# Editing a nanobody against a prolyl 4-hydroxylase-like protein

The target is a prolyl 4-hydroxylase alpha subunit-like protein from Burkholderiales, of the 2OG-Fe(II) oxygenase family: MASTDHLIDTLADQGWVVCDNTIDATLRRHLYTQSTEAWATGAFQQAGIGRGATHILNTTIRGDTIFWIEPAQAFGASSDFLLWASGLRHELNRLLYTGLNSTEFHFARYPAGQGYKKHLDQHKDQRHRQISLVLYLNSDWIEADGGELCLYAAQDESQEIQRILPQPGRLVLFRSDLFPHEVLPCAQTRWSLTGWFRTDMAG

The binder is a nanobody, numbered sequentially, and it starts as: QVQLVESGGGLVQPRGSLRLSCAASGITISKMMMSWYRQAPGKEREMVSTISGNGSNTTYSDSVKGRFTISRDNAKNTVYLHMNSLKPEDTAVYYCNANNPANGPWGQGTQVTVSS

Here is the predicted structure of the unmutated complex.
């Protein structure tokens, strides 16, 4: 794996970063295969919004299905990804004093026409999420396919600051508490690995 | 150990001004986004302003935009919040934070009280 120094420096400076070539094409391809095989077996479930008493399913707001990568059952490419993510978590803690002590990751699938309305990943029902991560898995993607991740300014959700096409192998990290974002509708099935670096309450 | 120490609060008349300081020790903040938060009695802590590590990007909540200015002095390892045109609704304890609002470190904060 290439050095993560630039990724961490950029994340520290501005709270978000887009990196190409951090995850090699072999790992991306194997993650894509694991995701599509899990879909083919019916392992994905409709993604919800909120937690506990506020958890709901609403496809007009969130149109993806997801399959959680459970660490105890992870294998092959998903295990390799979790090892890489553990290394990144340690470096973030060492350099930025983040106190991250757990992660959660899932595969995500958006069928054509679907997206995810503007939201923050951290809210009163999900305060543990600190850094959001998205890795795009498709083998090809053109501008006409859409499906962009749009980031909006902290404190001004009307100001779009980035529009990120889900190019193969592209990695995006952002502060979960700072950046409202949305996923625009896509013209083909959009596959990603998505998740969070977390702080569970410790003391 | 990492410490953030806020100062510069006090009692002020409406339309008055204050400058808050946040001095960091045990961590170099020059490459880090920094934020000011405030917490009024009975309310949740809310973000007021952010500044990027290099100082080139700032954000402000709608309630303070145009009245407050965040700045930094990396040589002093310090972040400032210059507050103008203060209103009673600005009364709160003000805190700074470096990339970790859930786990801190948080300092003691500095009380700003705007008389009604």
């Amino acid at each position: 794996m290439a050095s993560t120094d630039h990724l961490i420096d950029t994340l520290a400076d501005q709270g978000w970063v887009v990196c190409d070539n951090t995850i090699d094409a072999t790992l991306r391809r194997h993650l894509y295969t694991q995701s599509t095989e899990a879909w083919a077996t019916g392992a994905f479930q409709q993604a919800g919004i909120g937690r506990g008493a506020t958890h709901i399913l609403n496809t007009t707001i969130r149109g993806d299905t997801i399959f959680w990568i459970e660490p105890a059952q992870a294998f092959g490419a998903s295990s390799d990804f979790l090892l890489w993510a553990s290394g990144l978590r340690h470096e973030l803690n060492r350099l930025l004093y983040t106190g991250l002590n757990s992660t959660e990751f899932h595969f995500a699938r958006y069928p054509a026409g679907q997206g995810y309305k503007k939201h923050l990943d951290q809210h009163k029902d999900q305060r543990h999420r600190q850094i959001s991560l998205v890795l795009y898995l498709n083998s090809d993607w053109i501008e006409a396919d859409g499906g962009e991740l749009c980031l909006y300014a902290a404190q001004d959700e009307s100001q779009e600051i980035q529009r990120i096409l889900p190019q193969p192998g592209r990695l995006v990290l952002f502060r979960s508490d700072l950046f409202p974002h949305e996923v625009l509708p896509c013209a083909q099935t959009r596959w990603s690995l998505t998740g969070w670096f977390r702080t569970d309450m410790a003391g | 150990q990492v410490q953030l120490v806020e100062s510069g609060g006090g009692l002020v008349q409406p339309r008055g001004s204050l400058r808050l300081s946040c001095a960091a020790s045990g961590i170099t903040i020059s490459k880090m986004m920094m934020s000011w938060y405030r917490q009024a009695p009975g309310k949740e802590r809310e973000m007021v302003s952010t500044i990027s590590g290099n100082g080139s990007n700032t954000t402000y909540s709608d309630s303070v935009k145009g009245r407050f200015t965040i700045s930094r002095d990396n040589a002093k390892n310090t972040v400032y919040l210059h507050m103008n045109s203060l209103k009673p609704e600005d009364t709160a304890v003000y805190y700074c934070n470096a990339n970790n609002p859930a786990n801190g470190p948080w300092g003691q904060g500095t009380q700003v009280t705007v008389s009604s």

The site on the target includes a helical stretch at L11–Q14, a hydrophobic patch around L96 and Y97, strand residue R175, and loops carrying R127, Q155, L178 and T199. The nanobody meets it with all three CDR loops and part of its framework.

Every structure and binding effect here comes from computation, not experiment. Each round edits the baseline, the best design so far, and is compared with it.

## Round 1

Q: What do S52P, G53R and N54D do to CDR2?

A: The variant is predicted to bind much worse, and the model cannot place it reliably. In the baseline, binder G53 and N54 make backbone hydrogen bonds with target D13. Proline restricts the loop, arginine adds bulk, and aspartate brings like charge near D13, so any of them could be responsible.

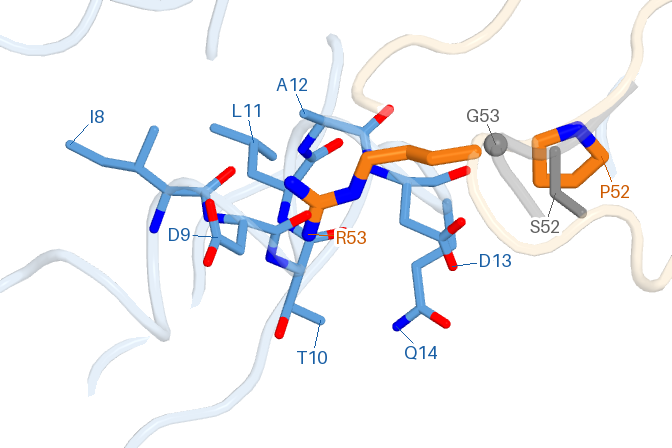
G53R and S52P near target D13, laid onto the earlier pose, with old side chains gray, new ones orange and target residues blue. In every panel, a dashed line is a polar contact in that particular model; the discussion ignores those that don't recur across predictions.

## Round 2

Q: How do I27T, T50I and N99S fare?

A: Computed binding goes down sharply, leaving no trustworthy pose. Binder I27 normally rests on target Y97 and binder N99 hydrogen-bonds to target R175, while binder T50 has no steady partner. The smaller threonine and serine may fall short of those target residues.

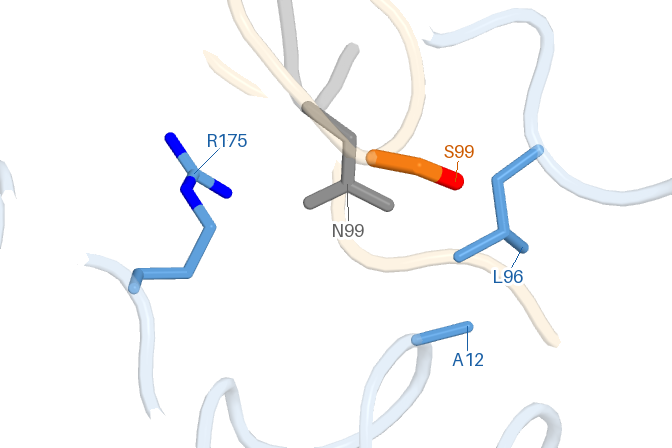
N99S beside target A12, L96 and R175.

## Round 3

Q: What happens with M33I and G53H?

A: The pair is predicted to impair binding severely, and no convincing complex forms. Binder M33 in CDR1 pairs its backbone with target A12 and packs against target Q14 and L178. Branched isoleucine may fit there less easily than flexible methionine, or histidine may crowd the CDR2 backbone beside target D13.

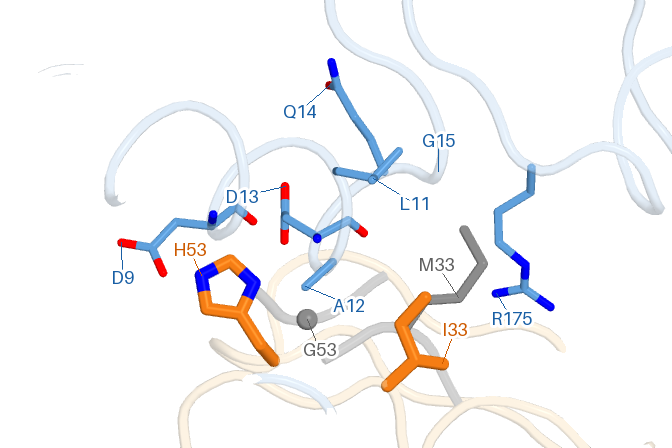
M33I and G53H with target A12, D13 and Q14.

## Round 4

Q: What about K31R, N54I and N103R?

A: By the model, this variant is far less likely to bind, and its position is uncertain. Baseline residues K31 and N54 hold target D13 through backbone hydrogen bonds. In CDR3, N103 bonds to the backbone of target G99 and touches target T199. Arginine might be too large there, but no edit is isolated.

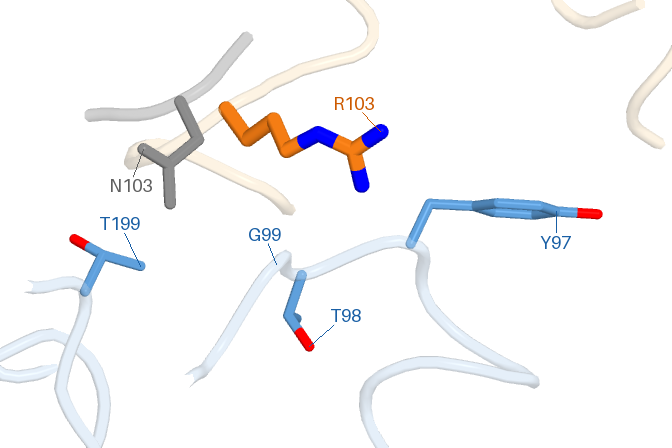
N103R near target G99 and T199.

## Round 5

Q: What comes of T50L and T59V in CDR2?

A: Computed binding drops steeply, with no dependable pose. Binder T59 lies against target A154 and Q155, whereas binder T50 makes no lasting contact. Valine has roughly threonine's shape, so the missing hydroxyl may matter, though leucine could also disturb the neighboring surface.

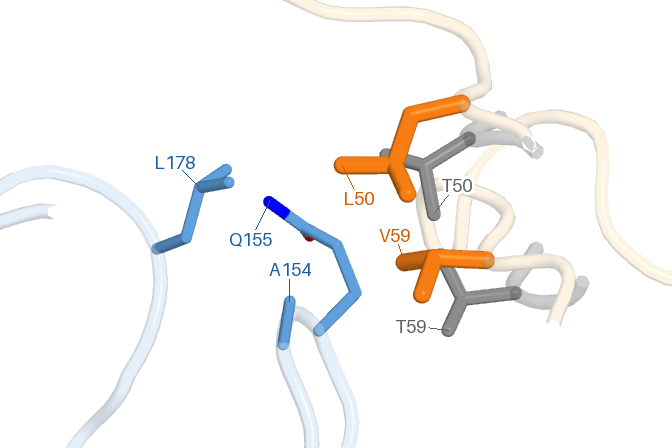
T59V and T50L with target A154, Q155 and L178.

## Round 6

Q: How does the design respond to G26R and N99M?

A: It is predicted to bind much better and becomes the baseline. In CDR3, N99's hydrogen bond to target R175 gives way to methionine packing against R175 and target L96. A long, nonpolar side chain plausibly suits the leucine and the arginine's hydrocarbon stem. Binder position 26 only grazes target Y97 before and after, so N99M is the likelier cause, though it is not tested alone.

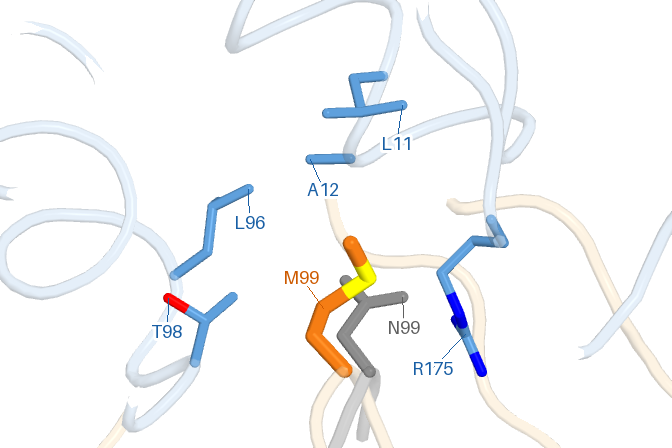
N99M among target A12, L96 and R175.

## Round 7

Q: What follows from I27F, N54R and N103G?

A: Computed binding goes up, and all three edits are carried forward. Binder R54 keeps the backbone hydrogen bond to target D13 and adds packing and a salt bridge, a natural match for an acidic residue. Binder F27 packs on target Y97, as isoleucine did. Binder G103 largely lets go of target T199, which gains a hydrogen bond from binder N100. The credit cannot be divided among the edits.

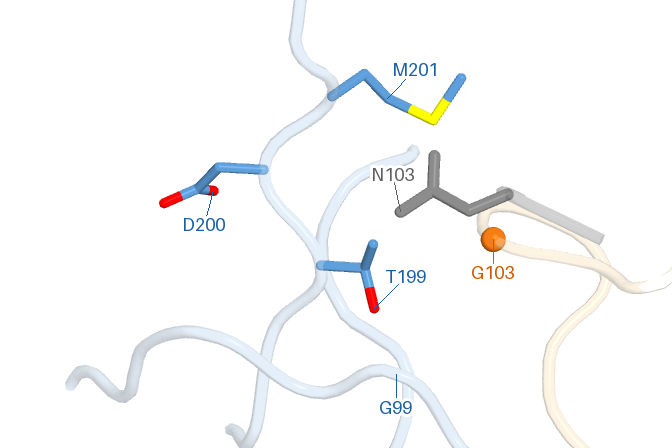
N103G near target G99, T199 and M201.

## Round 8

Q: What is the effect of F27G and S52N?

A: The variant is predicted to bind far worse. Binder N52 hydrogen-bonds to and packs against target D13, which serine only brushed, but G27 loses its hold on target Y97. Binder M47 also loses its backbone bond to target Q155, and other packing slips. The new polar contact apparently cannot offset these losses.

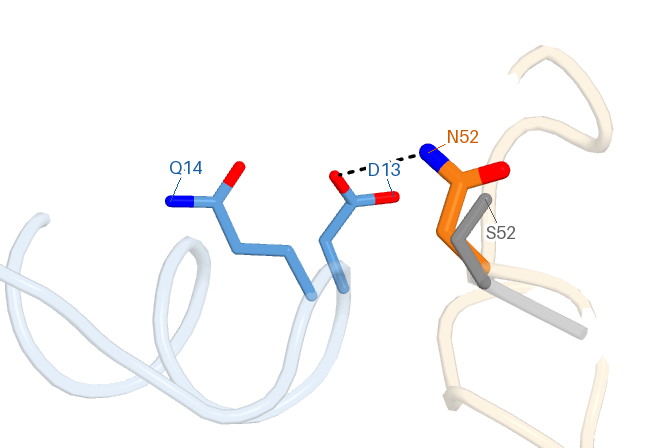
S52N beside target D13 and Q14.

## Round 9

Q: Where do T59N and P101N lead?

A: Computed binding goes down a long way. Binder N59 still hydrogen-bonds to target Q155 but leaves target A154, and N101 loses proline's faint contacts. Contacts appear around CDR3, yet the framework gives up E44's salt bridge to target R127 and M47's hold on target Q155 and L178. Those framework losses may explain the result.

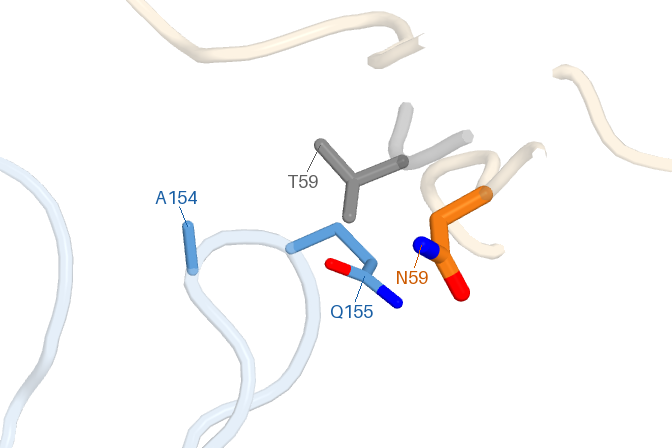
T59N with target A154 and Q155.

## Round 10

Q: What if T59N comes with M32F and N100L?

A: The model finds binding much less likely, and the pose shifts. Binder F32 adds target A12 to its packing on L96 and Y97, but binder N59 hardly reaches target Q155. Binder L100 moves to target Y97 and R175, lacking the amide that hydrogen-bonded to target T98 and T199. The framework's salt bridge to target R127 breaks, and binder D62 approaches like-charged target D156, which probably adds to the cost.

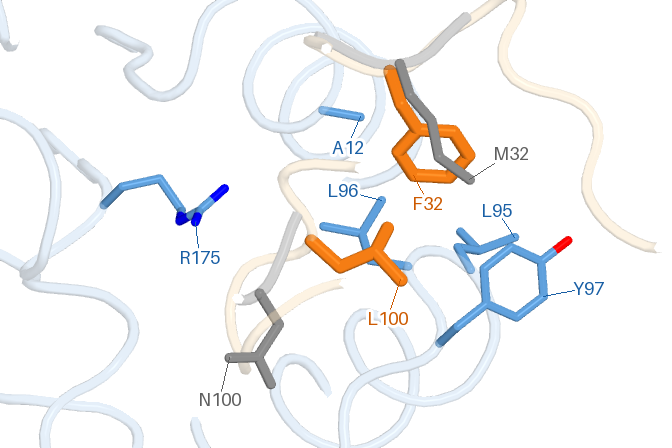
N100L and M32F near target L96, Y97 and R175, with the old binder laid onto the new pose.

## Round 11

Q: How do S52P, G53D and T59S work together?

A: They are predicted to impair binding greatly, and no reliable pose emerges. Aspartate at binder position 53 would put negative charge beside target D13, while proline could distort the loop. Serine keeps binder T59's hydroxyl but lacks a methyl group that may help it pack on target A154.

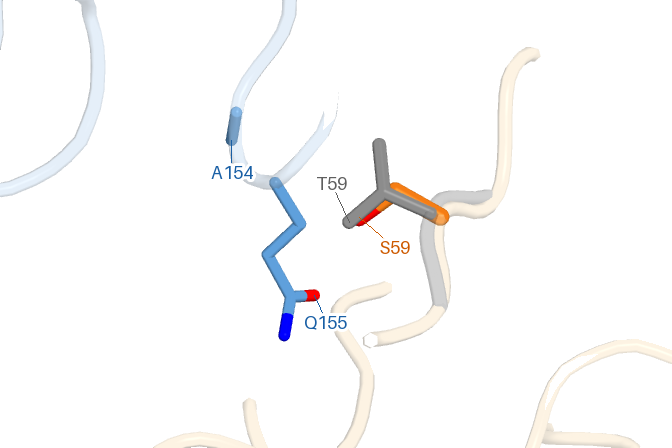
T59S near target A154 and Q155, laid onto the earlier pose.

## Round 12

Q: What do M32F and R54N change?

A: Computed binding falls substantially. Binder F32 again adds packing on target A12, while N54 keeps the backbone bond to target D13 but loses the salt bridge and packing. Binder M47 and T59 lose their hydrogen bonds to target Q155, and target D156 gains both an attractive neighbor, binder K65, and a repulsive one, binder D62. The result fits a useful role for R54, although phenylalanine may share the blame.

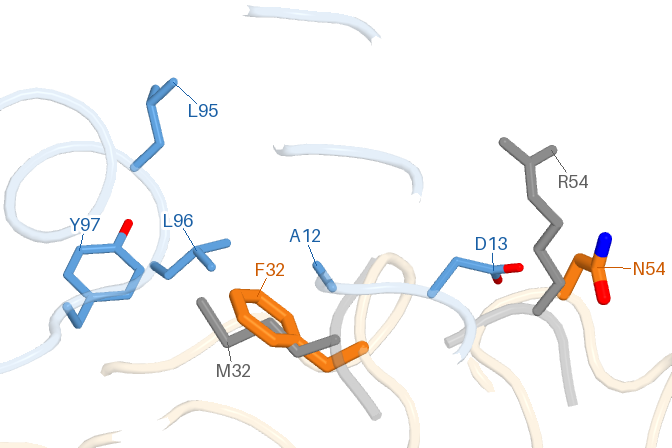
M32F and R54N with target A12, D13, L96 and Y97.

## Round 13

Q: How does leucine do in M32L, M99L and N100L?

A: This variant is predicted to bind worse. Binder L99 retains the packing on target A12 and L96 and adds contact with target R175. However, binder L32 trades target L96 and Y97 for A12, and binder V2 also leaves Y97. Binder L100 packs more widely but loses the hydrogen bonds to target T98 and T199, suggesting that this spot prefers a polar group.

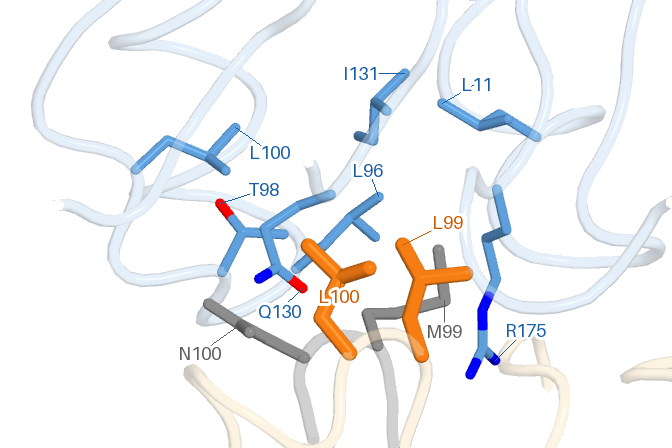
M99L and N100L among target L96, T98, Q130 and R175.

## Round 14

Q: What results from M33F, G53T and N100Y?

A: Binding is far less likely by the model, which settles on no clear pose. Each edit adds bulk at a close contact: binder M33 by target Q14 and L178, binder G53 by target D13, and binder N100 by target T98 and Q130. Crowding is a reasonable guess.

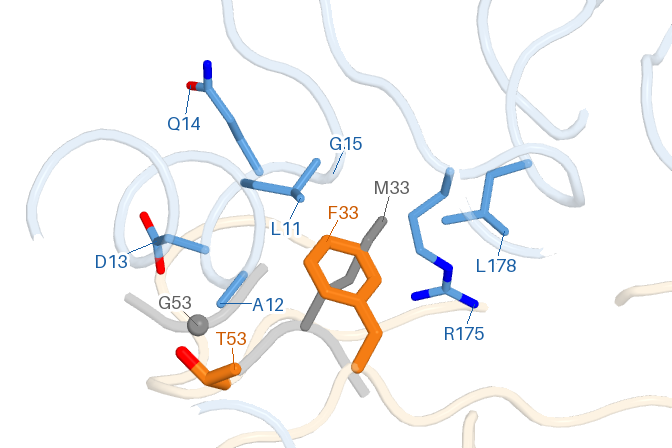
M33F and G53T with target D13, Q14 and L178.

## Round 15

Q: What do K31M, G53H and G104H bring?

A: Predicted binding is much worse, again without a credible complex. Binder K31 and G53 both pair with the backbone of target D13, while binder G104 only skims target Y97. Every variant replacing G53 has lost its pose, which suggests little room for a side chain, although other edits always come along.

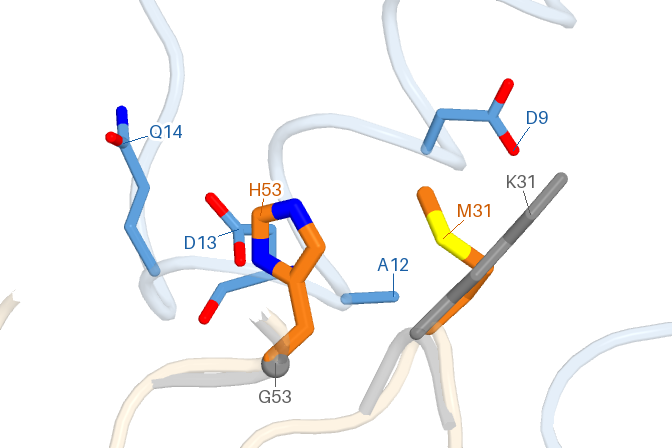
K31M and G53H near target A12, D13 and Q14, laid onto the earlier pose.

## Round 16

Q: How do S52N, R54S and T59V turn out?

A: Computed binding goes down markedly. Binder N52 scarcely meets target D13 this time, and S54 keeps only the backbone bond to it. Binder V59 has no hydroxyl for target Q155 and makes only faint contact, while binder M47 loses its backbone bond to Q155 and its packing on target L178. Both parts of the interface seem to loosen.

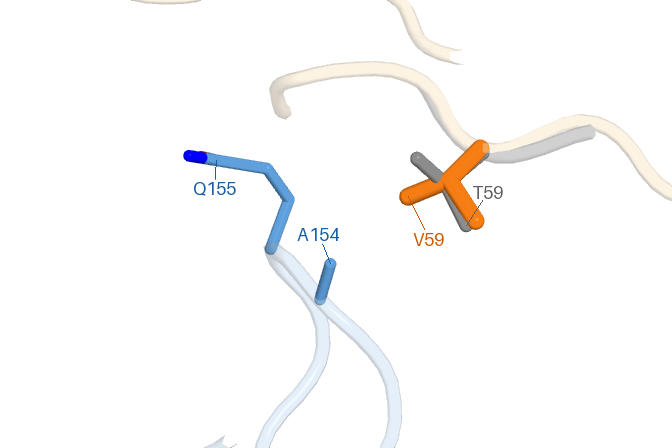
T59V beside target A154 and Q155.

## What this target wants

The best design comes from round 7 and carries G26R, I27F, N54R, N99M and N103G. It is predicted to bind much better than the start, with a confidently modelled interface.

Its sequence is: QVQLVESGGGLVQPRGSLRLSCAASRFTISKMMMSWYRQAPGKEREMVSTISGRGSNTTYSDSVKGRFTISRDNAKNTVYLHMNSLKPEDTAVYYCNAMNPAGGPWGQGTQVTVSS

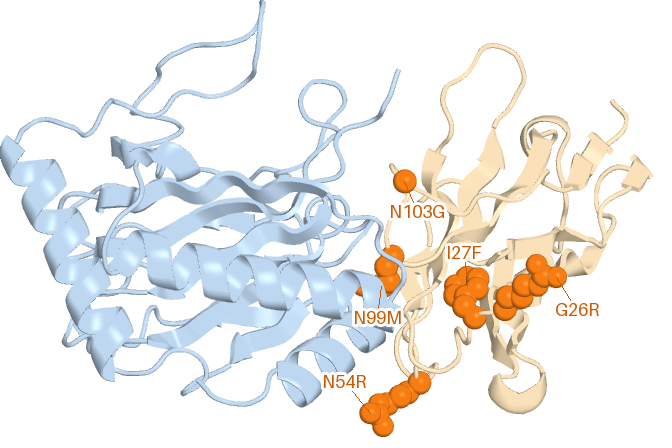
The final complex, with the target pale blue, the binder pale orange and side chains that differ from the start as orange spheres.

Because edits always come in groups, preferences at single positions are inferences. Around target A12 and D13, the predictions favor backbone pairing through binder K31, M33 and G53, with arginine at binder position 54 to meet D13's charge. Around target L96 and Y97, they favor sizeable nonpolar side chains: binder F27, M32 and M99. Binder position 100 seems to suit asparagine, which hydrogen-bonds to target T98 and T199.

The predictions also favor keeping binder T59 and M47 against target Q155, and binder E44 paired with target R127. They disfavor designs that replace G53 or T59, strip the side chain from position 27, or remove R54's charge. Extra contacts are no guarantee of better computed binding when established ones are lost elsewhere.